# Redesigning a nanobody against a microsporidian isomerase-domain protein

The target is a glucosamine/galactosamine-6-phosphate isomerase domain-containing protein from Microsporidia.

Target sequence: MGFLFTEDFNGKLYEILEGYCGKGLTLMVSGGSLQQCLDDRRYSDMDTSGWKIFYSDERADQDYLNYTSSLPFISRTNAEIHRIHTSRPLDEAVRMYSAELVDIDICLLGIGGDGHICSLPPECPELSSNDYVVALEGSFPVSPKRVTITPRFINEKVGELYFVVPGSKKKGVSAPDRSIVEKIKKDFVVILEK

Starting nanobody, numbered sequentially along the chain: EVQLVESGGGLVQPGGSLRLSCAASGRGYGKYDKGWFRQAPGKGRELVASINQFVDLTYYPDSVEGRFTISRDNAKRMVYLQMNSLRAEDTAVYYCAAGLTLRGGRTPDYWGQGTQVTVSS

Co-folded model of the target and the binder:
């Protein structure tokens, strides 16, 4: 794994994405504090009509959607948005999303305070799943029903992987949990506070 | 606008070593991942090494991992491929390449003209 330290997360993510102005891009994002780093006026000035945006995970609870938290970012783009439709039964949401997913050029993920990524807690059985997308329940105290990509999807379908950790010093987190890192078979970059 | 010129190819015995160099010029050098692809006769181009544009994070396919090493000197705008323990199957034209993303099947934005590497006794 590689480390990239920044005082300006918004500028750093813009740097990563700006070269795709007027080009095709498949972009996968998580919710949470990552979305604050993408809330930037500069994306309004880009030609993003060739972009497709996917989500790493989604809550079933419609009041706490990662989709909703991404609106400041995605509303500034002309990207084709590919949601995980968790208002439907979760097994159906998994089947629909699995059929919709494509190879991802750039994947931007947050890291939780416990080292989880996506909706995959440390040491959960789903880390070893043979499926690209799974549903899980009961692993999170808030919004416990979720649909998430797996390490297999990351390993087989993701080009460049970035973990984006605004507030990394307060969280005391500089990487995903060891149980998760063991399942990721590719190199990645972690973007941290300077 | 990036231009890439390879050098260092040649004939080498099995088990030998070669170091390829790539001189880069033009605007936008720092925006792109750098990498090396190879094309054996009758085959498509395959990525054999890449290095991330922001950090010295490298990638190698299983076929060359542990034998090939990519490096760069950004001050000199040079990219290198050290090839050790060479085998007959490494015989190919080697291309320096630059792109926003080199993995995942995306075509590089810029290519060099290529340099021949032949591994033969």
């Amino acid at each position: 794994m590689g480390f990239l330290f920044t005082e300006d997360f918004n500028g750093k993510l813009y740097e990563i994405l700006e070269g795709y102005c007027g080009k095709g891009l498949t972009l996968m994002v998580s919710g949470g504090s990552l979305q604050q780093c993408l809330d930037d006026r500069r994306y309004s000035d880009m030609d993003t009509s060739g972009w497709k945006i996917f989500y790493s995970d989604e809550r079933a609870d419609q009041d706490y959607l990662n989709y909703t938290s991404s609106l400041p970012f995605i509303s500034r783009t002309n990207a084709e948005i590919h949601r995980i439709h968790t208002s439907r039964p979760l097994d159906e949401a998994v089947r629909m999303y699995s059929a919709e997913l494509v190879d991802i050029d750039i994947c931007l993920l947050g890291i939780g305070g416990d080292g989880h990524i996506c909706s995959l807690p440390p040491e959960c059985p789903e880390l070893s799943s043979n499926d690209y997308v799974v549903a899980l329940e009961g692993s999170f105290p808030v919004s416990p029903k979720r649909v998430t990509i797996t390490p297999r999807f990351i390993n087989e379908k993701v080009g460049e992987l970035y973990f984006v950790v605004p507030g990394s010093k307060k969280k005391g987190v500089s990487a995903p949990d060891r149980s998760i890192v063991e399942k990721i078979k590719k190199d990645f970059v972690v973007i941290l506070e300077k | 606008e990036v231009q890439l010129v390879e050098s260092g190819g040649g004939l080498v015995q099995p088990g030998g070593s070669l170091r390829l160099s790539c001189a880069a010029s033009g605007r936008g050098y720092g925006k792109y991942d750098k990498g090396w692809f190879r094309q054996a006769p009758g085959k498509g181009r395959e990525l054999v090494a890449s290095i991330n544009q922001f950090v010295d994070l490298t990638y190698y396919p299983d076929s060359v991992e542990g034998r090939f090493t990519i490096s760069r000197d950004n001050a000199k705008r040079m990219v290198y491929l050290q090839m050790n323990s060479l085998r007959a199957e490494d015989t190919a034209v080697y291309y320096c390449a630059a792109g926003l993303t080199l993995r995942g099947g995306r075509t590089p934005d810029y290519w060099g003209q290529g340099t021949q590497v032949t591994v033969s006794s």

Every structure and binding effect described here is a computed prediction, not a measurement.

## Phe54Tyr/Leu100Met/Arg103Asp

The binder's Phe54 (CDR2) rests on target Leu4, Glu15 and Ile16. In CDR3, Leu100 lies against target Gly19 and Tyr20, and Arg103 sits near the like-charged Lys186. Do these swaps make the modelled binder less sticky? Yes, it is predicted to be less sticky. No reliable pose emerges, and no single swap can be blamed.

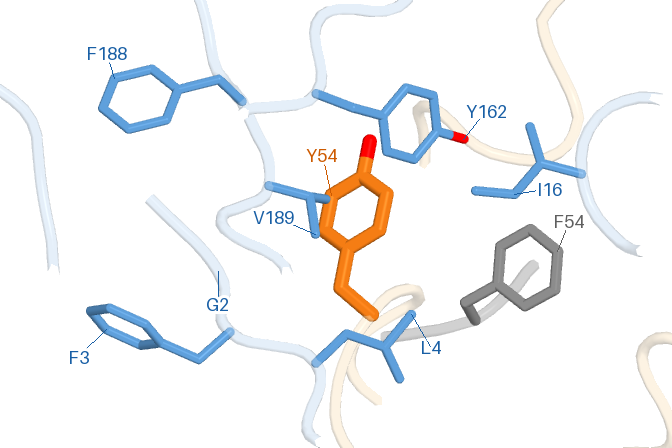
Phe54Tyr near target Leu4, Ile16 and Tyr162, with the old side chain gray, the new one orange and target residues blue. Only one of the repeated predictions is pictured each time, with dashes for its possible hydrogen bonds; only those that persist from model to model count as bonds in the text.

## Leu100Ile

What is the net effect of changing only the binder's Leu100, on target Gly19 and Tyr20? A predicted loss in binding. Isoleucine branches closer to the backbone, but the pose is too uncertain to show whether that matters.

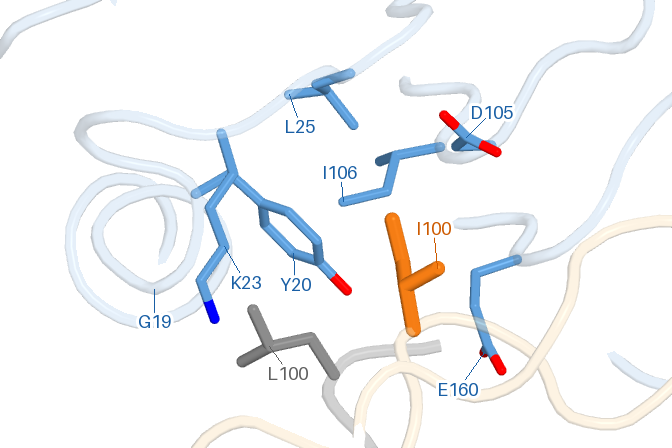
Leu100Ile near target Gly19, Tyr20 and Asp105.

## Leu57Lys/Leu100Ile

The binder's Leu57 (CDR2) touches target Met1, Asp187 and Phe188. Does lysine there, together with Ile100, tighten or loosen the modelled complex? It loosens it, leaving no dependable pose. Leu100Ile already did that alone, so lysine's part is unclear.

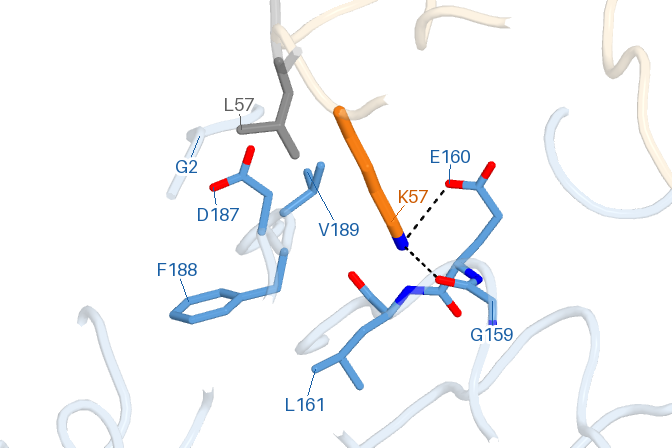
Leu57Lys near target Asp187, Phe188 and Val189.

## Thr58Leu/Asp109Glu

The binder's Thr58 (CDR2) grazes target Asp187, and Asp109 (CDR3) forms a salt bridge with target Lys23. Is weaker binding predicted with these swaps? No, comparable binding is expected. Both contacts persist, probably because glutamate keeps the charge and position 58 is peripheral. Binder Arg106 also meets target Tyr20, but the starting design remains the running best.

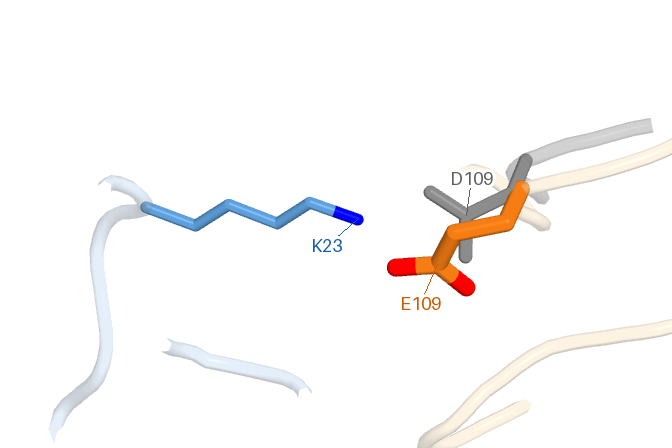
Asp109Glu beside target Lys23.

## Asn52Trp/Leu57Ala

In the binder's CDR2, Asn52 hydrogen-bonds to target Glu160 and Tyr162, while Leu57 covers Met1, Asp187 and Phe188. Is this variant predicted to be less sticky? Yes, and it finds no convincing pose. Either crowding by tryptophan or the surface lost with alanine could be responsible.

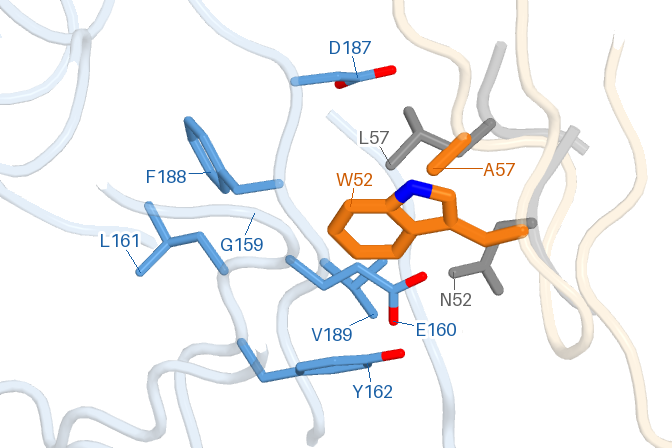
Asn52Trp/Leu57Ala near target Glu160, Tyr162 and Phe188.

## Val55Trp

The binder's Val55 (CDR2) leans on target Leu4. What is the net effect of tryptophan here? A computed loss in binding, with no trustworthy pose. The large ring may not fit where valine does.

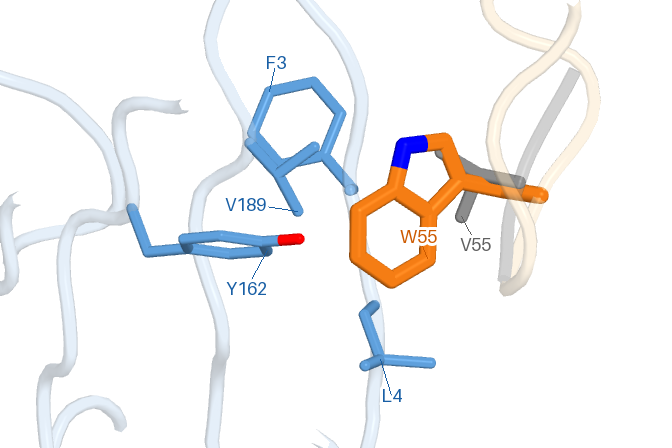
Val55Trp near target Phe3, Leu4 and Tyr162.

## Leu100Ile/Leu102Lys

In the binder's CDR3, Leu100 touches target Gly19 and Tyr20, while Leu102 makes no lasting contact. Does this pair of swaps tighten or loosen the modelled complex? It tightens it, and the design becomes the running best.

Ile100 now sits against target Tyr20, Asp105 and Ile106, while Lys102 only brushes Gly159 and Asp187. Binder Lys31 and Tyr32 engage target Glu18 and Gly19, although the Thr101 contact with target Glu160 and the Asp109 salt bridge disappear. Since Leu100Ile alone was unfavorable, Lys102 makes the difference, perhaps by suiting the acidic surroundings.

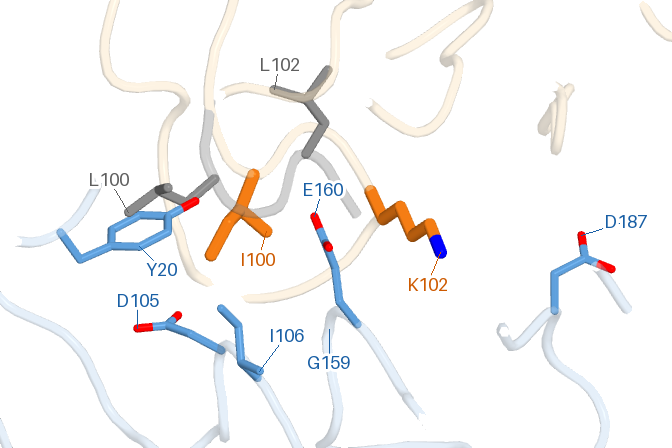
Leu100Ile/Leu102Lys near target Tyr20, Asp105 and Asp187, with the old binder laid onto the new pose.

## Tyr32His

The binder's Tyr32 (CDR1) lies on target Gly19 and hydrogen-bonds to its backbone. Would the histidine variant be expected to bind less well? Yes, weaker binding is predicted, and the pose becomes uncertain. The smaller ring may preserve neither interaction.

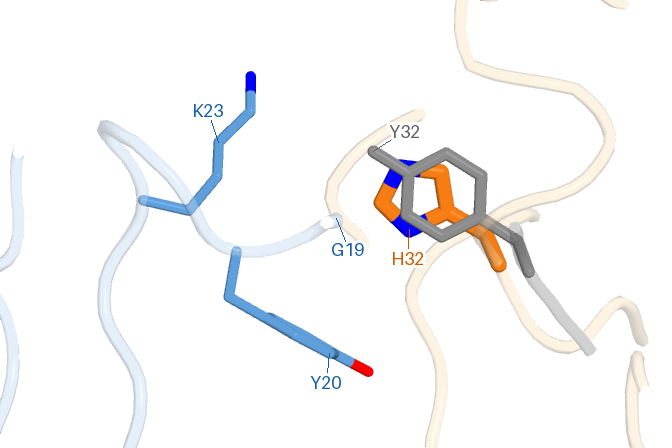
Tyr32His near target Gly19, Tyr20 and Lys23.

## Tyr32Phe

Does removing just the hydroxyl from the same tyrosine make the modelled binder less sticky? Yes, it is predicted to. Phe32 still covers target Gly19, but the hydrogen bond is gone, which likely explains the cost.

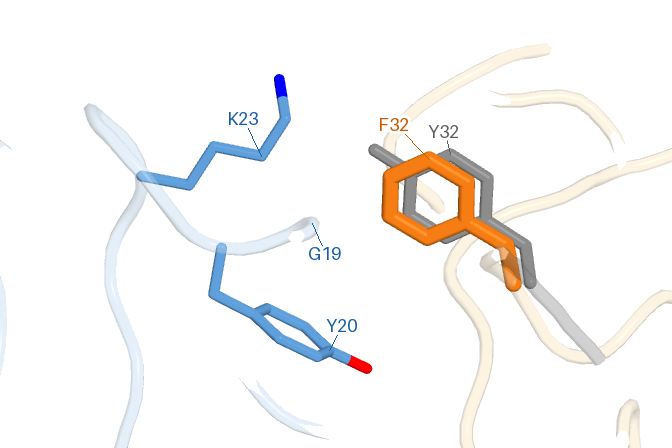
Tyr32Phe near target Gly19, Tyr20 and Lys23.

## Tyr32Phe/Asp33Asn/Gln53Arg

Next to the binder's Tyr32, Asp33 sits close to the like-charged target Glu160. Gln53 (CDR2) only skims target Glu15 and Ile16. What is the net effect of these swaps? A predicted gain in binding, and all three are carried forward.

Asn33 hydrogen-bonds to Glu160. Arg53 forms a salt bridge with it, lies along Ile16 and bonds to that residue's backbone. Phe32 covers Gly19 and Tyr20, while target Tyr162 trades its bond to binder Asn52 for contact with Phe54. Tyr32Phe alone was unfavorable, so the gain plausibly comes from turning repulsion at Glu160 into attraction, though Asn33 and Arg53 cannot be credited separately.

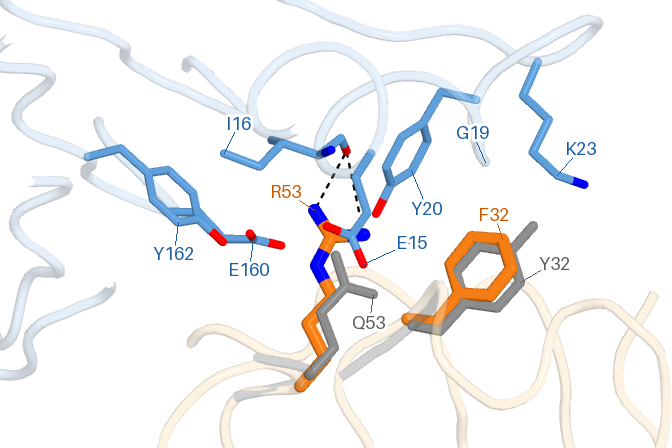
Gln53Arg and Tyr32Phe near target Ile16, Gly19 and Glu160.

## Tyr110Lys

The binder's Tyr110 (CDR3) rests against target Lys23 and hydrogen-bonds to it. Does lysine tighten or loosen the modelled complex? It loosens it greatly, and no reliable pose remains. Losing the ring and placing two positive charges together probably both hurt.

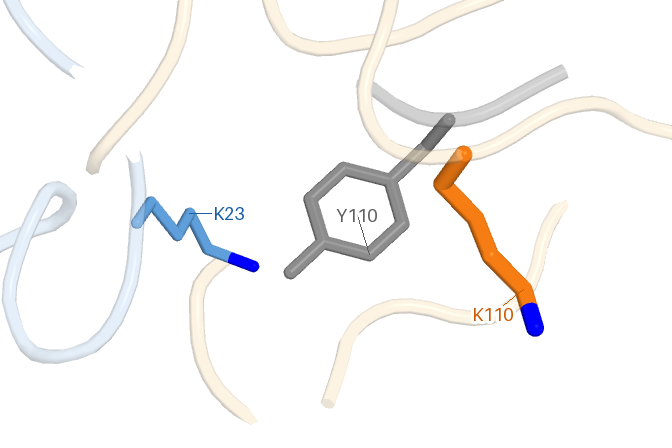
Tyr110Lys beside target Lys23.

## Arg53Lys

The binder's Arg53 links target Ile16 and Glu160. Would the lysine variant be expected to bind less well than the running best? Yes, much weaker binding is predicted, with no credible pose. Charge alone seems insufficient, since arginine's broad, flat tip can donate hydrogen bonds to several partners across a wider span.

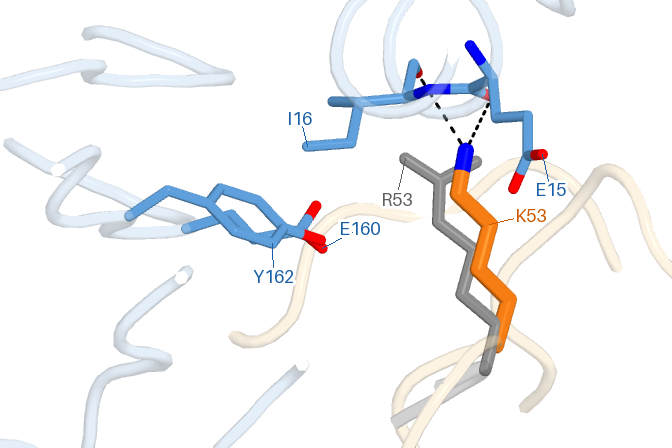
Arg53Lys near target Ile16, Glu160 and Tyr162.

## Lys31Leu

The binder's Lys31 (CDR1) lies across target Glu18 and Gly19, forming a salt bridge with Glu18. Does leucine make the modelled binder less sticky? No, it is predicted to be stickier, and becomes the running best. Leu31 keeps the packing without the bridge, and binder Ile100 reaches target Glu160. An exposed salt bridge may be worth less here than a compact nonpolar contact.

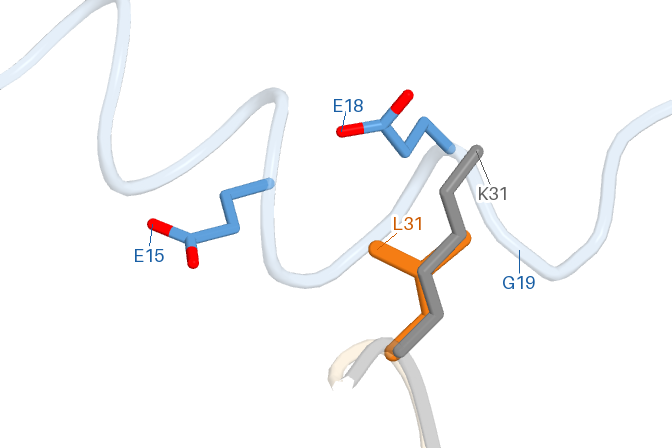
Lys31Leu near target Glu15, Glu18 and Gly19.

## Tyr110Asn

What is the net effect of asparagine in place of the binder's Tyr110, which hydrogen-bonds to target Lys23? A computed loss in binding. Asn110 hardly reaches Lys23, and binder Ile100 loses contact with target Tyr20, Asp105 and Glu160. Tyrosine's length may help hold CDR3 in place.

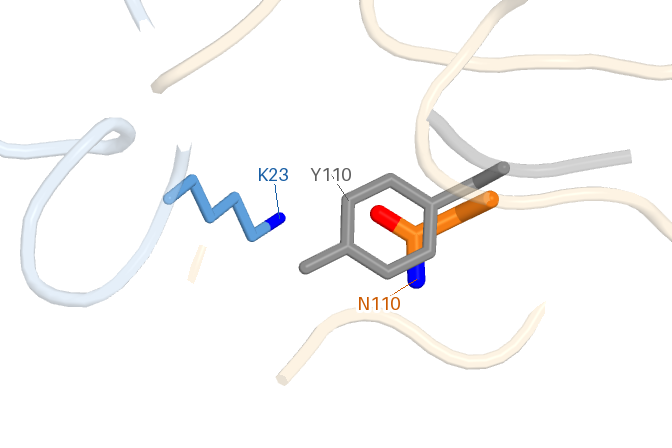
Tyr110Asn beside target Lys23.

## Asn33Asp/Arg53Gln/Ile100Leu

These swaps restore three starting residues. In the running best, Asn33 grazes target Glu160, Arg53 engages Ile16, Glu160 and Tyr162, and Ile100 touches Tyr20, Asp105 and Glu160. Does the modelled complex tighten or loosen? It loosens sharply.

Asp33 again faces the like-charged Glu160, and Gln53 and Leu100 make only glancing contacts. Binder Asn52 regains its bond to target Tyr162, evidently too little to compensate. The cost cannot be divided among the swaps.

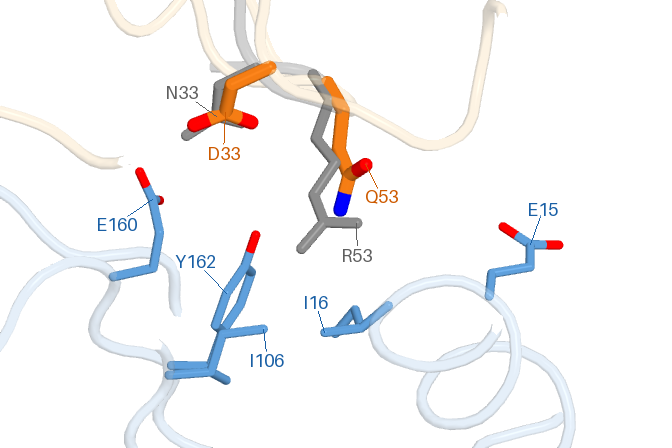
Arg53Gln and Asn33Asp near target Ile16, Glu160 and Tyr162.

## Phe32Leu/Arg53Tyr

The binder's Phe32 covers target Gly19 and Tyr20, and Arg53 pairs with Glu160. Is weaker binding expected after replacing both? Yes, far weaker binding is predicted, and the pose is unreliable. Losing arginine might suffice, as Arg53Lys suggests, so leucine's effect is unknown.

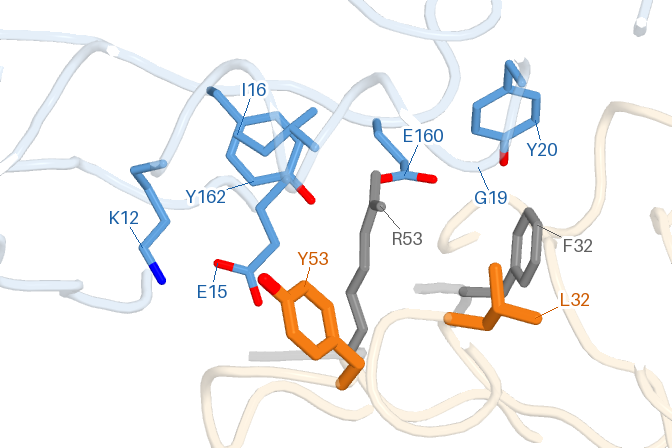
Arg53Tyr and Phe32Leu near target Ile16, Tyr20 and Glu160, with the variant laid onto the earlier pose.

## Arg106Tyr

The binder's Arg106 (CDR3) touches target Tyr20, bonds to the Gly24 backbone and forms a salt bridge with Asp105. Is tyrosine predicted to make the binder less sticky? Yes, it is.

Tyr106 finds no lasting partner, and the pose shifts. Binder Asn33 and Thr101 gain hydrogen bonds, but Phe32 leaves target Gly19 and Tyr20, and Ile100 leaves Asp105. Arginine appears to anchor this edge of the interface.

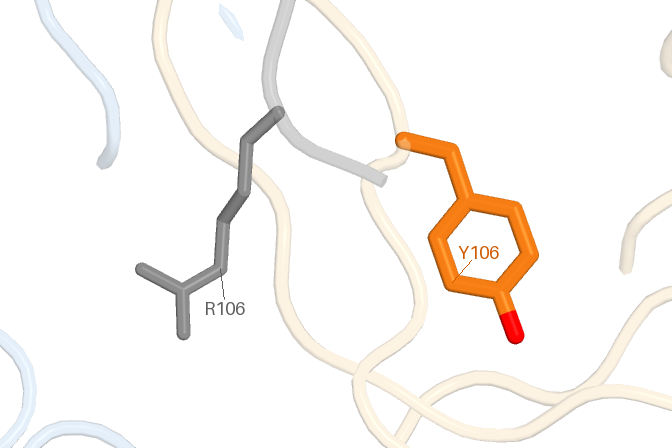
Arg106Tyr, with the old binder laid onto the new pose and no target residue close enough to draw.

## Gly104His

The binder's Gly104 (CDR3) just brushes target Asp103. What is the net effect of histidine? A predicted gain in binding, and the swap is kept.

His104 makes little contact itself, but binder Arg103 now lies against target Asp103 and bonds to its backbone. Asn33 bonds to target Glu160 again, while Arg106 leaves Tyr20. Replacing flexible glycine may settle the loop in a shape that positions Arg103 well.

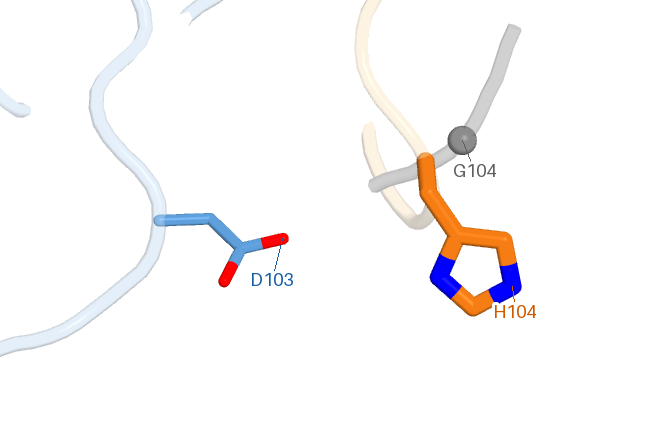
Gly104His beside target Asp103.

## The resulting nanobody

The best design carries Lys31Leu/Tyr32Phe/Asp33Asn/Gln53Arg/Leu100Ile/Leu102Lys/Gly104His. It is predicted to bind far better than the start, with a confidently modelled interface.

Final sequence: EVQLVESGGGLVQPGGSLRLSCAASGRGYGLFNKGWFRQAPGKGRELVASINRFVDLTYYPDSVEGRFTISRDNAKRMVYLQMNSLRAEDTAVYYCAAGITKRHGRTPDYWGQGTQVTVSS

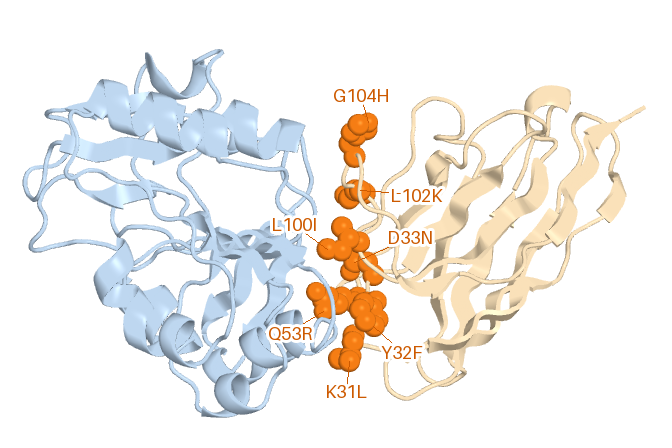
The whole final complex, with the target pale blue, the binder pale orange and changed side chains as orange spheres.

## What this target wants from a binder

The predictions favor arginines facing the target's acidic residues: binder Arg53 at Glu160, supported by a neutral Asn33, and binder Arg103 and Arg106 at Asp105. They favor nonpolar cover from Leu31, Phe32 and Ile100 over target Glu18, Gly19 and Tyr20, and retain Phe54 against target Leu4 and Ile16. Binder Tyr110 supplies the reach to hold target Lys23. Lys102 and His104 seem to help indirectly.

The predictions disfavor replacing Arg53, even with lysine, as well as tyrosine at binder position 106, lysine or asparagine at 110, histidine at 32 and tryptophan at 55. Negative charge facing target Glu160 also looks best avoided. Context matters too: Ile100 and Phe32 each weaken predicted binding when introduced alone, and are favored only alongside their accompanying swaps.